# Fitting a nanobody to an aromatic, charged face of DnaA

Exposed aromatic rings favor being covered, while charged groups give up their water only at a cost. A site on the DnaA N-terminal domain-containing protein from Metabacillus posed both problems at once, with tryptophan and phenylalanine lying beside acidic residues and lysine.

The target sequence: MFRGGNLVHNTLQDDIFEAIKSEISPKAFKTWFSGANIALNEEKLIIVTAENEFASDWIKQHYSSLIKTTAEKILYKEVEVKIISKNDEEVSNTISSLL

The starting nanobody, a 125-residue VHH: QVQLVESGGGVVQPGRSLRLSCAASGSGIYVYVMGWYRQAPGKQRELVASIRRKGTSANYADSVKGRFTISRDNSKNTMYLQMNSLKPEDTAVYYCYAKLYILLSPDSAIEAEYWGQGTQVTVSS

Modelled complex:
Amino acid sequence: MFRGGNLVHNTLQDDIFEAIKSEISPKAFKTWFSGANIALNEEKLIIVTAENEFASDWIKQHYSSLIKTTAEKILYKEVEVKIISKNDEEVSNTISSLL
Amino acid sequence: QVQLVESGGGVVQPGRSLRLSCAASGSGIYVYVMGWYRQAPGKQRELVASIRRKGTSANYADSVKGRFTISRDNSKNTMYLQMNSLKPEDTAVYYCYAKLYILLSPDSAIEAEYWGQGTQVTVSS
């Protein structure tokens, strides 16, 4: 990954968000994914952190399969997807395990 | 439209129990915080207990800890307040409070707060 140069590689997050944007309107993306981030833990676990609990539940119900499929295509391996919110009790435990 | 409907208030003797309930109704709602506030004559409204949709945490005012228990049934958007060992000092109007999201379309949601009309609890001999 290059910084400050003219060439910027897409992150896993960028690729997954572009796949989602091709499926839904810009307004829907802003509603559900604003403030969200996507991280890879230990080469196998995709952690999606949504802005709030409502968004996390919505993403879990409607986009889990798309996120999983997109990540598996990029990584060439099976992954697990976990969707949490910034105010979830699991956020503290998950963040601690990533540090 | 979103409505909060309280029930379960009444007049009881000291030491007895009451169970309050509050049901949130409305199309496309996601209730993420519910709580009970109370207002006694001549006093300001105070938080009694609150509970989030997810997690195990409930919050209680010090004056009710160990006597009151809040719970919720997310499938019915309903919360309950079990009030044990009631004291005359618990006499008040109890108000349901909710913070929620309203899904207007698959593309749009808004956040809102609502209050119930209140239910009277009177603890007297």

None of these binders was made or assayed; all structures and binding effects are predictions. Numbering is sequential along each chain, with no antibody scheme.

Initially, the binder's CDR1 and CDR2 loops met the target around Glu53 and Asp57. CDR3 covered the target's Trp32, Phe54 and Trp58 and reached the stretch from Ser25 to Thr31. Each candidate carried one script-chosen swap in the incumbent, the best binder so far.

## The acidic patch and the Lys27 edge

The first candidate, p.Tyr30Arg, replaced a CDR1 ring that lay against the target's Glu53, Phe54 and Asp57 and hydrogen-bonded to Asp57. It was predicted to impair binding, and no reliable pose emerged. A complementary charge apparently could not substitute for the ring.

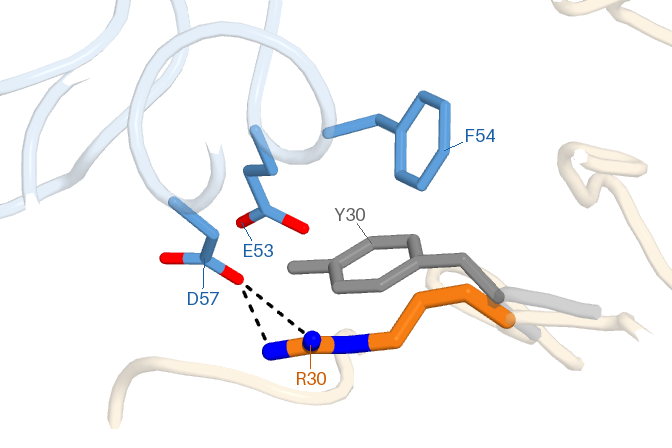
The p.Tyr30Arg swap, with the old side chain gray, the new one orange, and target residues Glu53, Phe54 and Asp57 blue. These views use one predicted model apiece and draw its polar contacts as dashes; the text goes by what most predictions agree on, which may be fewer bonds.

In CDR3, p.Ser108Lys changed a serine that grazed the target's Lys27 and Thr31. Predicted binding was impaired, and the binder could not be placed with confidence. Repulsion from Lys27 was one plausible cause.

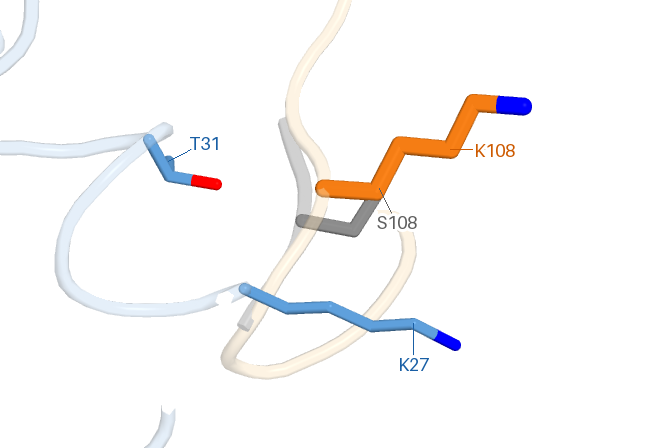
The p.Ser108Lys swap beside target Lys27 and Thr31.

Lys54 in CDR2 rested on the target's Glu53 and formed a salt bridge with Asp57, although it also sat near the target's Lys60. The p.Lys54Tyr swap was predicted to impair binding. The pose became uncertain, suggesting that the salt bridge outweighed any repulsion between the lysines.

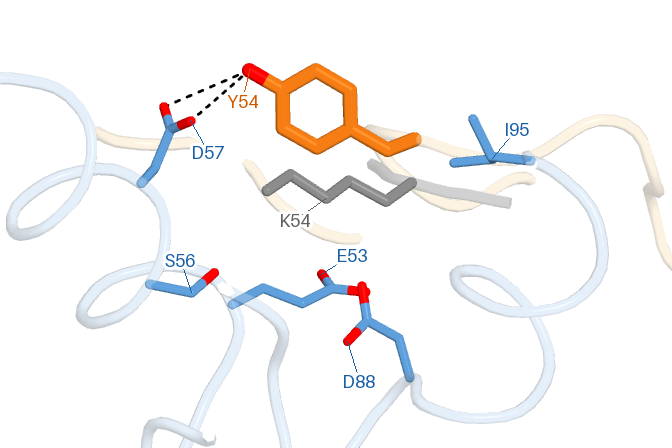
The p.Lys54Tyr swap among target Glu53, Ser56, Asp57, Asp88 and Ile95.

Next door, p.Gly55Asn added a side chain where the binder just reached the target's Glu89. Predicted binding hardly changed, so the incumbent stayed. The pose shifted and binder Lys54 moved away from target Lys60, but the asparagine found no lasting partner.

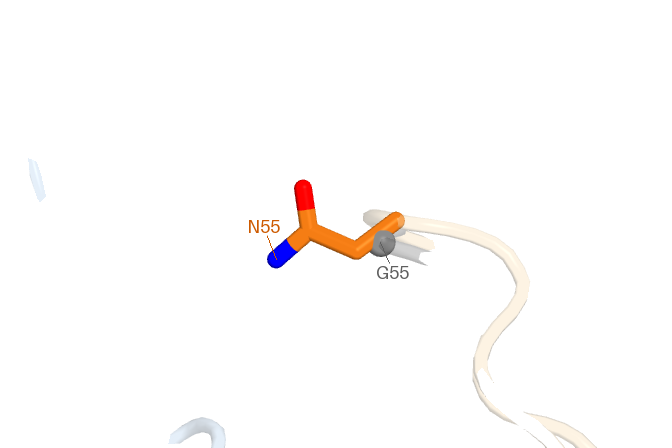
The p.Gly55Asn swap, with the old binder laid onto the new pose.

With p.Tyr32Ser, CDR1 gave up a ring that only brushed the target's Glu53. This was predicted to improve binding, and the candidate became the incumbent. Serine made the same marginal contact, leaving the gain unexplained.

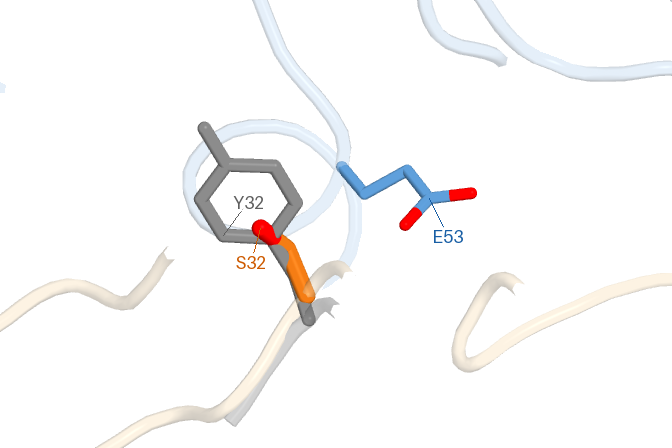
The p.Tyr32Ser swap near target Glu53.

## CDR3 and the aromatic cluster

The binder's Asp107 now sat against the target's Lys27 and Ala28, with a backbone hydrogen bond to Thr31. Its replacement in p.Asp107Pro was predicted to impair binding. Proline kept those contacts, but binder Pro106 lost its backbone hydrogen bond to target Trp32. Consecutive prolines may have constrained the loop too much.

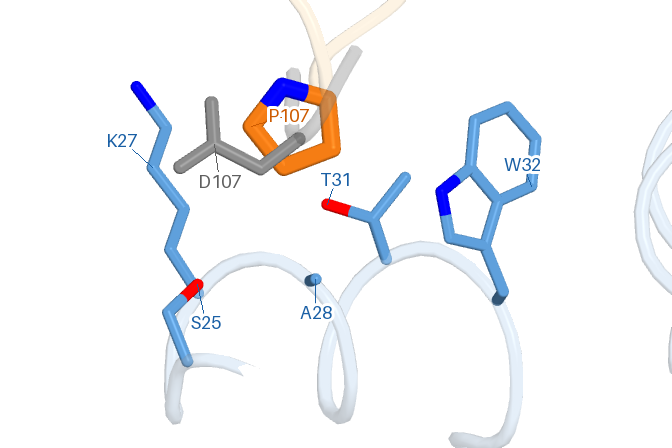
The p.Asp107Pro swap with target Ser25, Lys27, Ala28, Thr31 and Trp32.

Another candidate, p.Tyr101Val, put a short, branched side chain where a ring had met the target's Asn52 and Phe54. The predicted impairment was large, and no dependable pose remained. Valine probably lacked the reach and flat face to cover that surface.

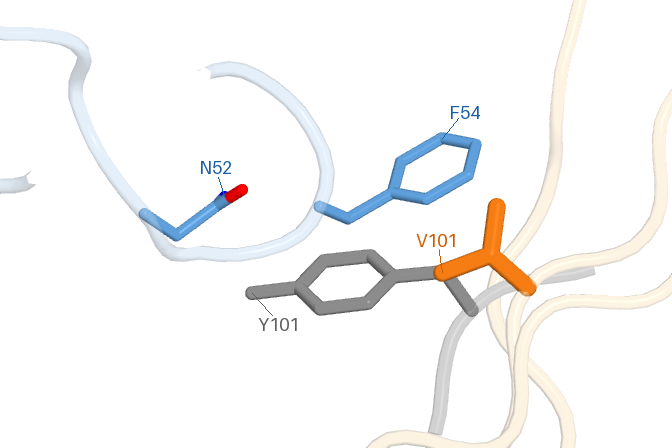
The p.Tyr101Val swap beside target Asn52 and Phe54.

The p.Asp107Glu swap lengthened the acid that contacted the target's Lys27, Ala28 and Thr31. Binding was predicted to improve, and the swap was carried forward. Glutamate preserved those contacts and hydrogen-bonded to target Ser25, a bond present in the starting design but absent after p.Tyr32Ser. The extra methylene may have made it easier to reach.

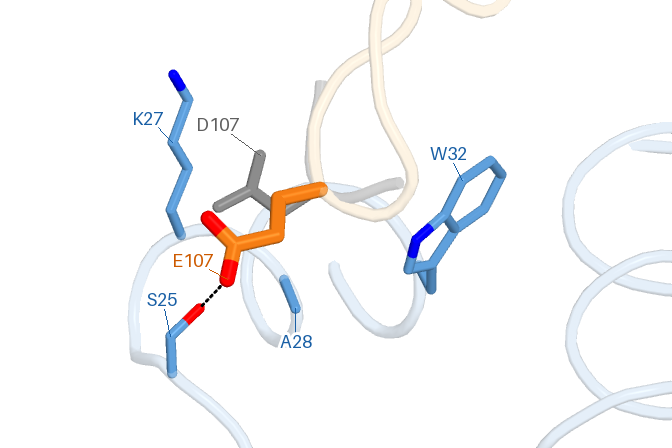
The p.Asp107Glu swap with target Ser25, Lys27, Ala28 and Trp32.

Binder Leu103 nestled among the target's Trp32, Phe54 and Trp58, and p.Leu103Asp made that position acidic. This impaired predicted binding. Aspartate held no stable contact; binder Leu104 took up packing against Phe54 and Trp58, while binder Tyr30 and Tyr101 lost their packing with target Glu53 and Asn52, respectively. The interface probably rearranged to avoid burying a charge.

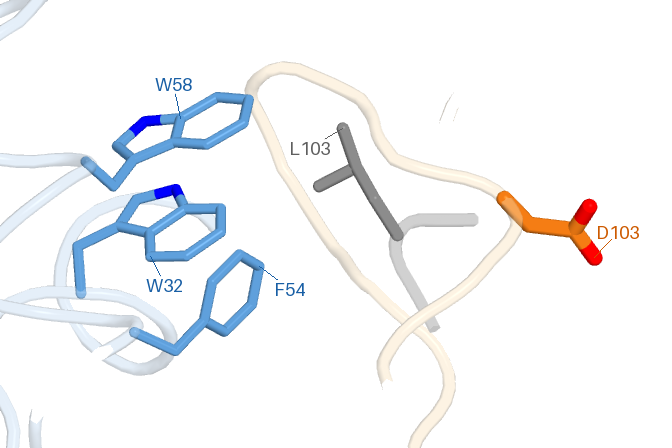
The p.Leu103Asp swap at target Trp32, Phe54 and Trp58.

## Around the target's Glu53 and Phe54

In CDR2, p.Arg53Tyr replaced an arginine that skimmed the target's Glu53. It was predicted to impair binding. Tyrosine made only glancing contact with Glu53 and Asp57, so the loss may have reflected weaker long-range attraction to those acids.

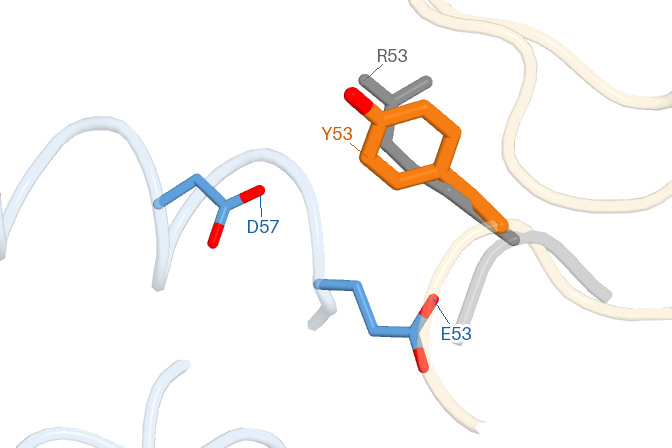
The p.Arg53Tyr swap near target Glu53 and Asp57.

In this incumbent, binder Tyr30 covered the target's Glu53, Phe54 and Asp57, hydrogen-bonding to Asp57 and the Glu53 backbone. The p.Tyr30Leu candidate was predicted to impair binding severely and yielded no convincing pose. Hydrophobicity alone, without a ring or a donor, seemed insufficient.

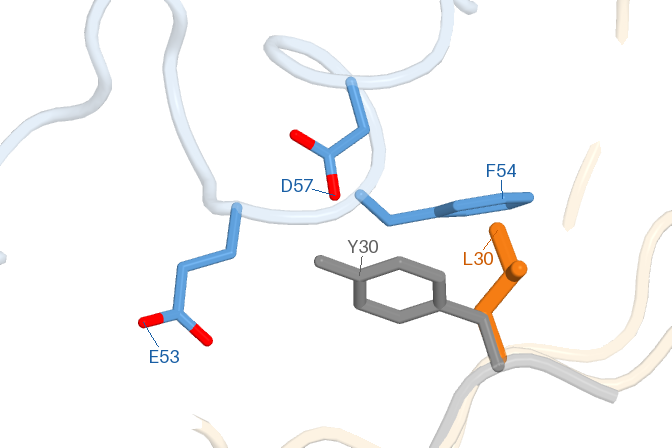
The p.Tyr30Leu variant laid onto the earlier pose, with target Glu53, Phe54 and Asp57.

The same tyrosine, with the same partners, became an acid in p.Tyr30Asp. Predicted binding was impaired. Aspartate still touched target Phe54 but sat near the like charge of Asp57. Elsewhere, binder Arg52 met target Asn87, binder Arg53 formed a salt bridge with Asp57, and binder Tyr101 hydrogen-bonded to target Asn52. These gains apparently could not offset the repulsion and missing ring.

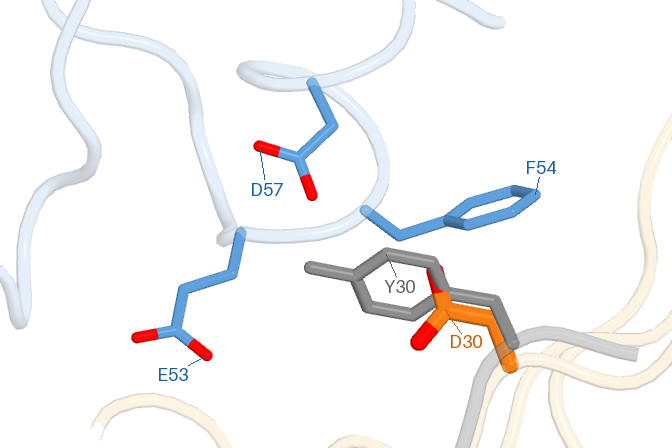
The p.Tyr30Asp swap beside target Glu53, Phe54 and Asp57.

The p.Leu103Tyr swap offered a ring to the target's Trp32, Phe54 and Trp58 in place of their leucine partner. A large impairment of binding was predicted, with no trustworthy placement of the binder. The space may have been too tight or too nonpolar for tyrosine.

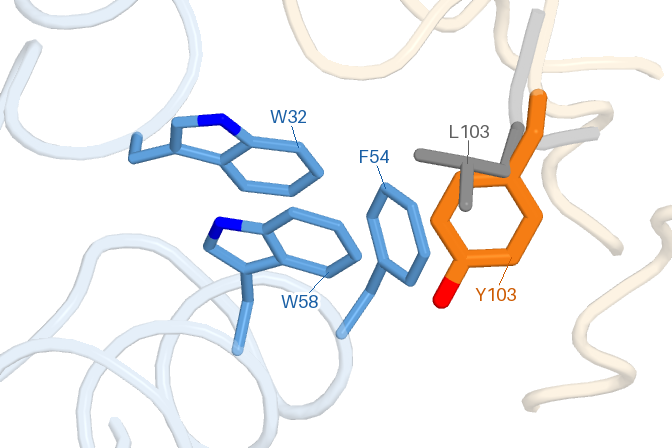
The p.Leu103Tyr swap at target Trp32, Phe54 and Trp58.

Farther along CDR3, p.Ala109Tyr enlarged a residue that touched only the target's Phe54. This candidate was predicted to improve binding and took over as incumbent. Tyrosine spread across the target's Thr31, Trp32 and Phe54 and hydrogen-bonded to Asn52, probably filling space that alanine had left open.

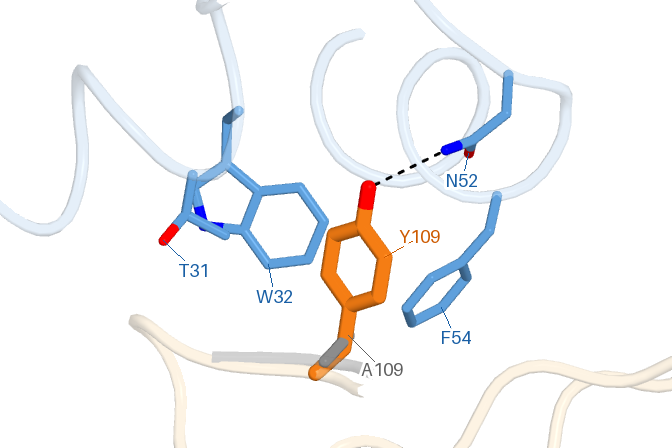
The p.Ala109Tyr swap, with the old binder laid onto the new pose beside target Thr31, Trp32, Asn52 and Phe54.

## The rim of the aromatic cluster

In CDR1, p.Tyr30Trp enlarged the ring that lay on the target's Glu53, Phe54 and Asp57. Binding was predicted to stay about level, and tyrosine was retained. The pose shifted and binder Arg52 lost its contact with target Asp88, but tryptophan reproduced the packing and the Asp57 hydrogen bond. Either ring, each bearing a donor, appeared adequate.

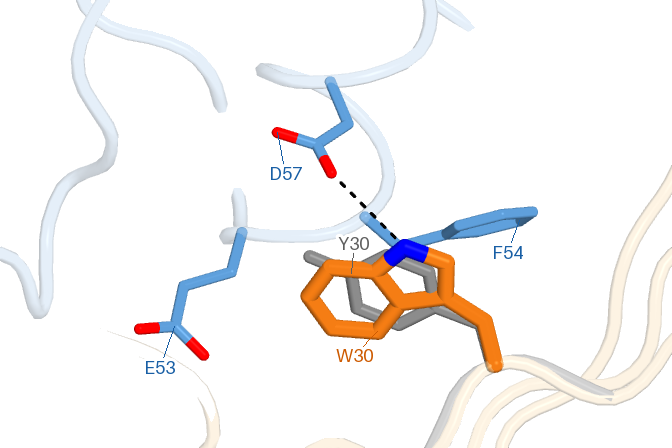
The p.Tyr30Trp swap against target Glu53, Phe54 and Asp57.

Binder Ser108 by now only grazed the target's Thr31. The p.Ser108Glu swap left predicted binding essentially unchanged and was not kept. Glutamate leaned on target Lys27 and formed a salt bridge with it, while binder Arg52 gained one with target Glu53. The cost of shedding water may have cancelled the benefit.

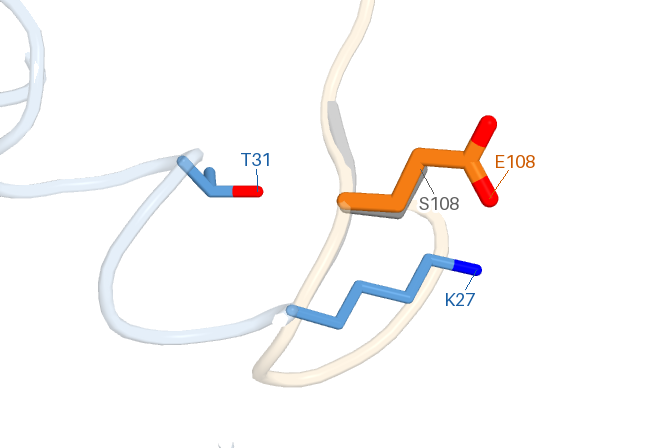
The p.Ser108Glu swap beside target Lys27 and Thr31.

With p.Tyr109Ser, a small hydroxyl side chain replaced the tyrosine that spanned the target's Thr31, Trp32 and Phe54 and bonded to Asn52. This was predicted to impair binding sharply. Serine kept only the Phe54 contact, the pose moved, and binder Arg52 came off target Asp88. A hydroxyl without the ring's reach seemed of little use.

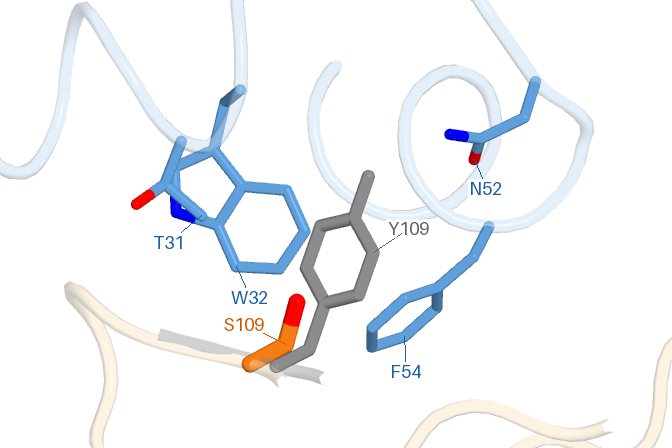
The p.Tyr109Ser swap with target Thr31, Trp32, Asn52 and Phe54.

The p.Tyr101Phe candidate removed the hydroxyl from the ring resting on the target's Asn52 and Phe54. Little change in binding was predicted, and the incumbent stood. Phenylalanine kept both contacts, though binder Arg52 lost its packing with target Asp88. The ring was probably what mattered here.

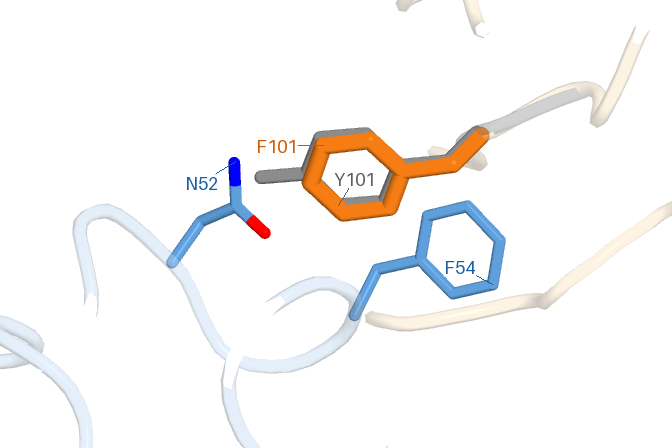
The p.Tyr101Phe swap beside target Asn52 and Phe54.

In p.Tyr109Val, a compact hydrophobic residue replaced the tyrosine contacting the target's Thr31, Trp32, Phe54 and Asn52. It impaired predicted binding. Valine preserved the packing but not the Asn52 hydrogen bond; binder Lys54 gained a hydrogen bond to target Ser56, and binder Arg52 left target Asp88. The milder loss than with serine suggested that both coverage and tyrosine's polar tip contributed.

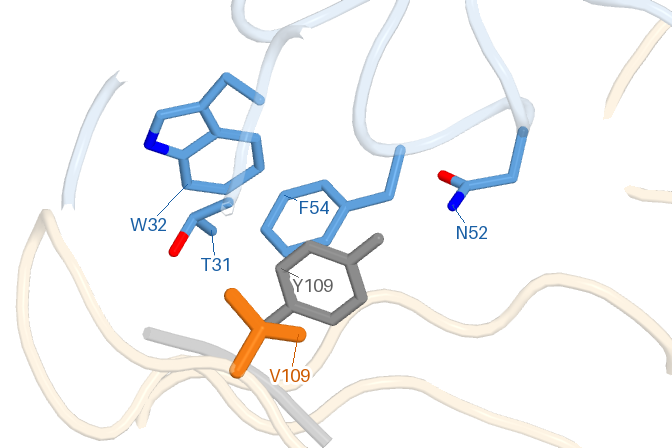
The p.Tyr109Val swap with target Thr31, Trp32, Asn52 and Phe54.

## The whole interface

The best design combined p.Tyr32Ser, p.Asp107Glu and p.Ala109Tyr. Together they were predicted to improve binding greatly over the start, with a confidently modelled interface.

Its sequence: QVQLVESGGGVVQPGRSLRLSCAASGSGIYVSVMGWYRQAPGKQRELVASIRRKGTSANYADSVKGRFTISRDNSKNTMYLQMNSLKPEDTAVYYCYAKLYILLSPESYIEAEYWGQGTQVTVSS

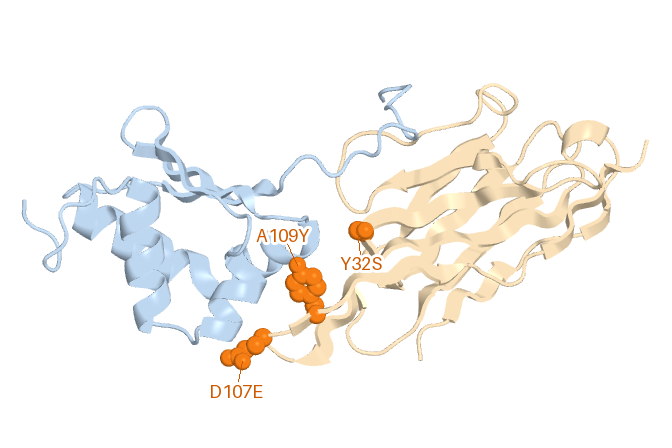
The final complex, with the target pale blue, the binder pale orange, and side chains that differ from the start as orange spheres.

The predictions favored surrounding the target's Phe54 with well-fitted binder side chains: a ring with a hydrogen-bond donor at 30, tyrosine or phenylalanine at 101, leucine at 103, and tyrosine at 109, reaching target Trp32 and Asn52. Around that core, they favored keeping the binder's Arg53 and Lys54 facing the acidic patch, with glutamate at 107 reaching target Ser25. Serine was preferred to tyrosine at binder position 32, for no evident reason.

They argued against losing the binder's rings at 30, 101 or 109, putting an acid or a bulky polar ring at 103, stiffening 107 with proline, or placing lysine at 108 near target Lys27. Extra salt bridges at the rim brought no clear predicted gain.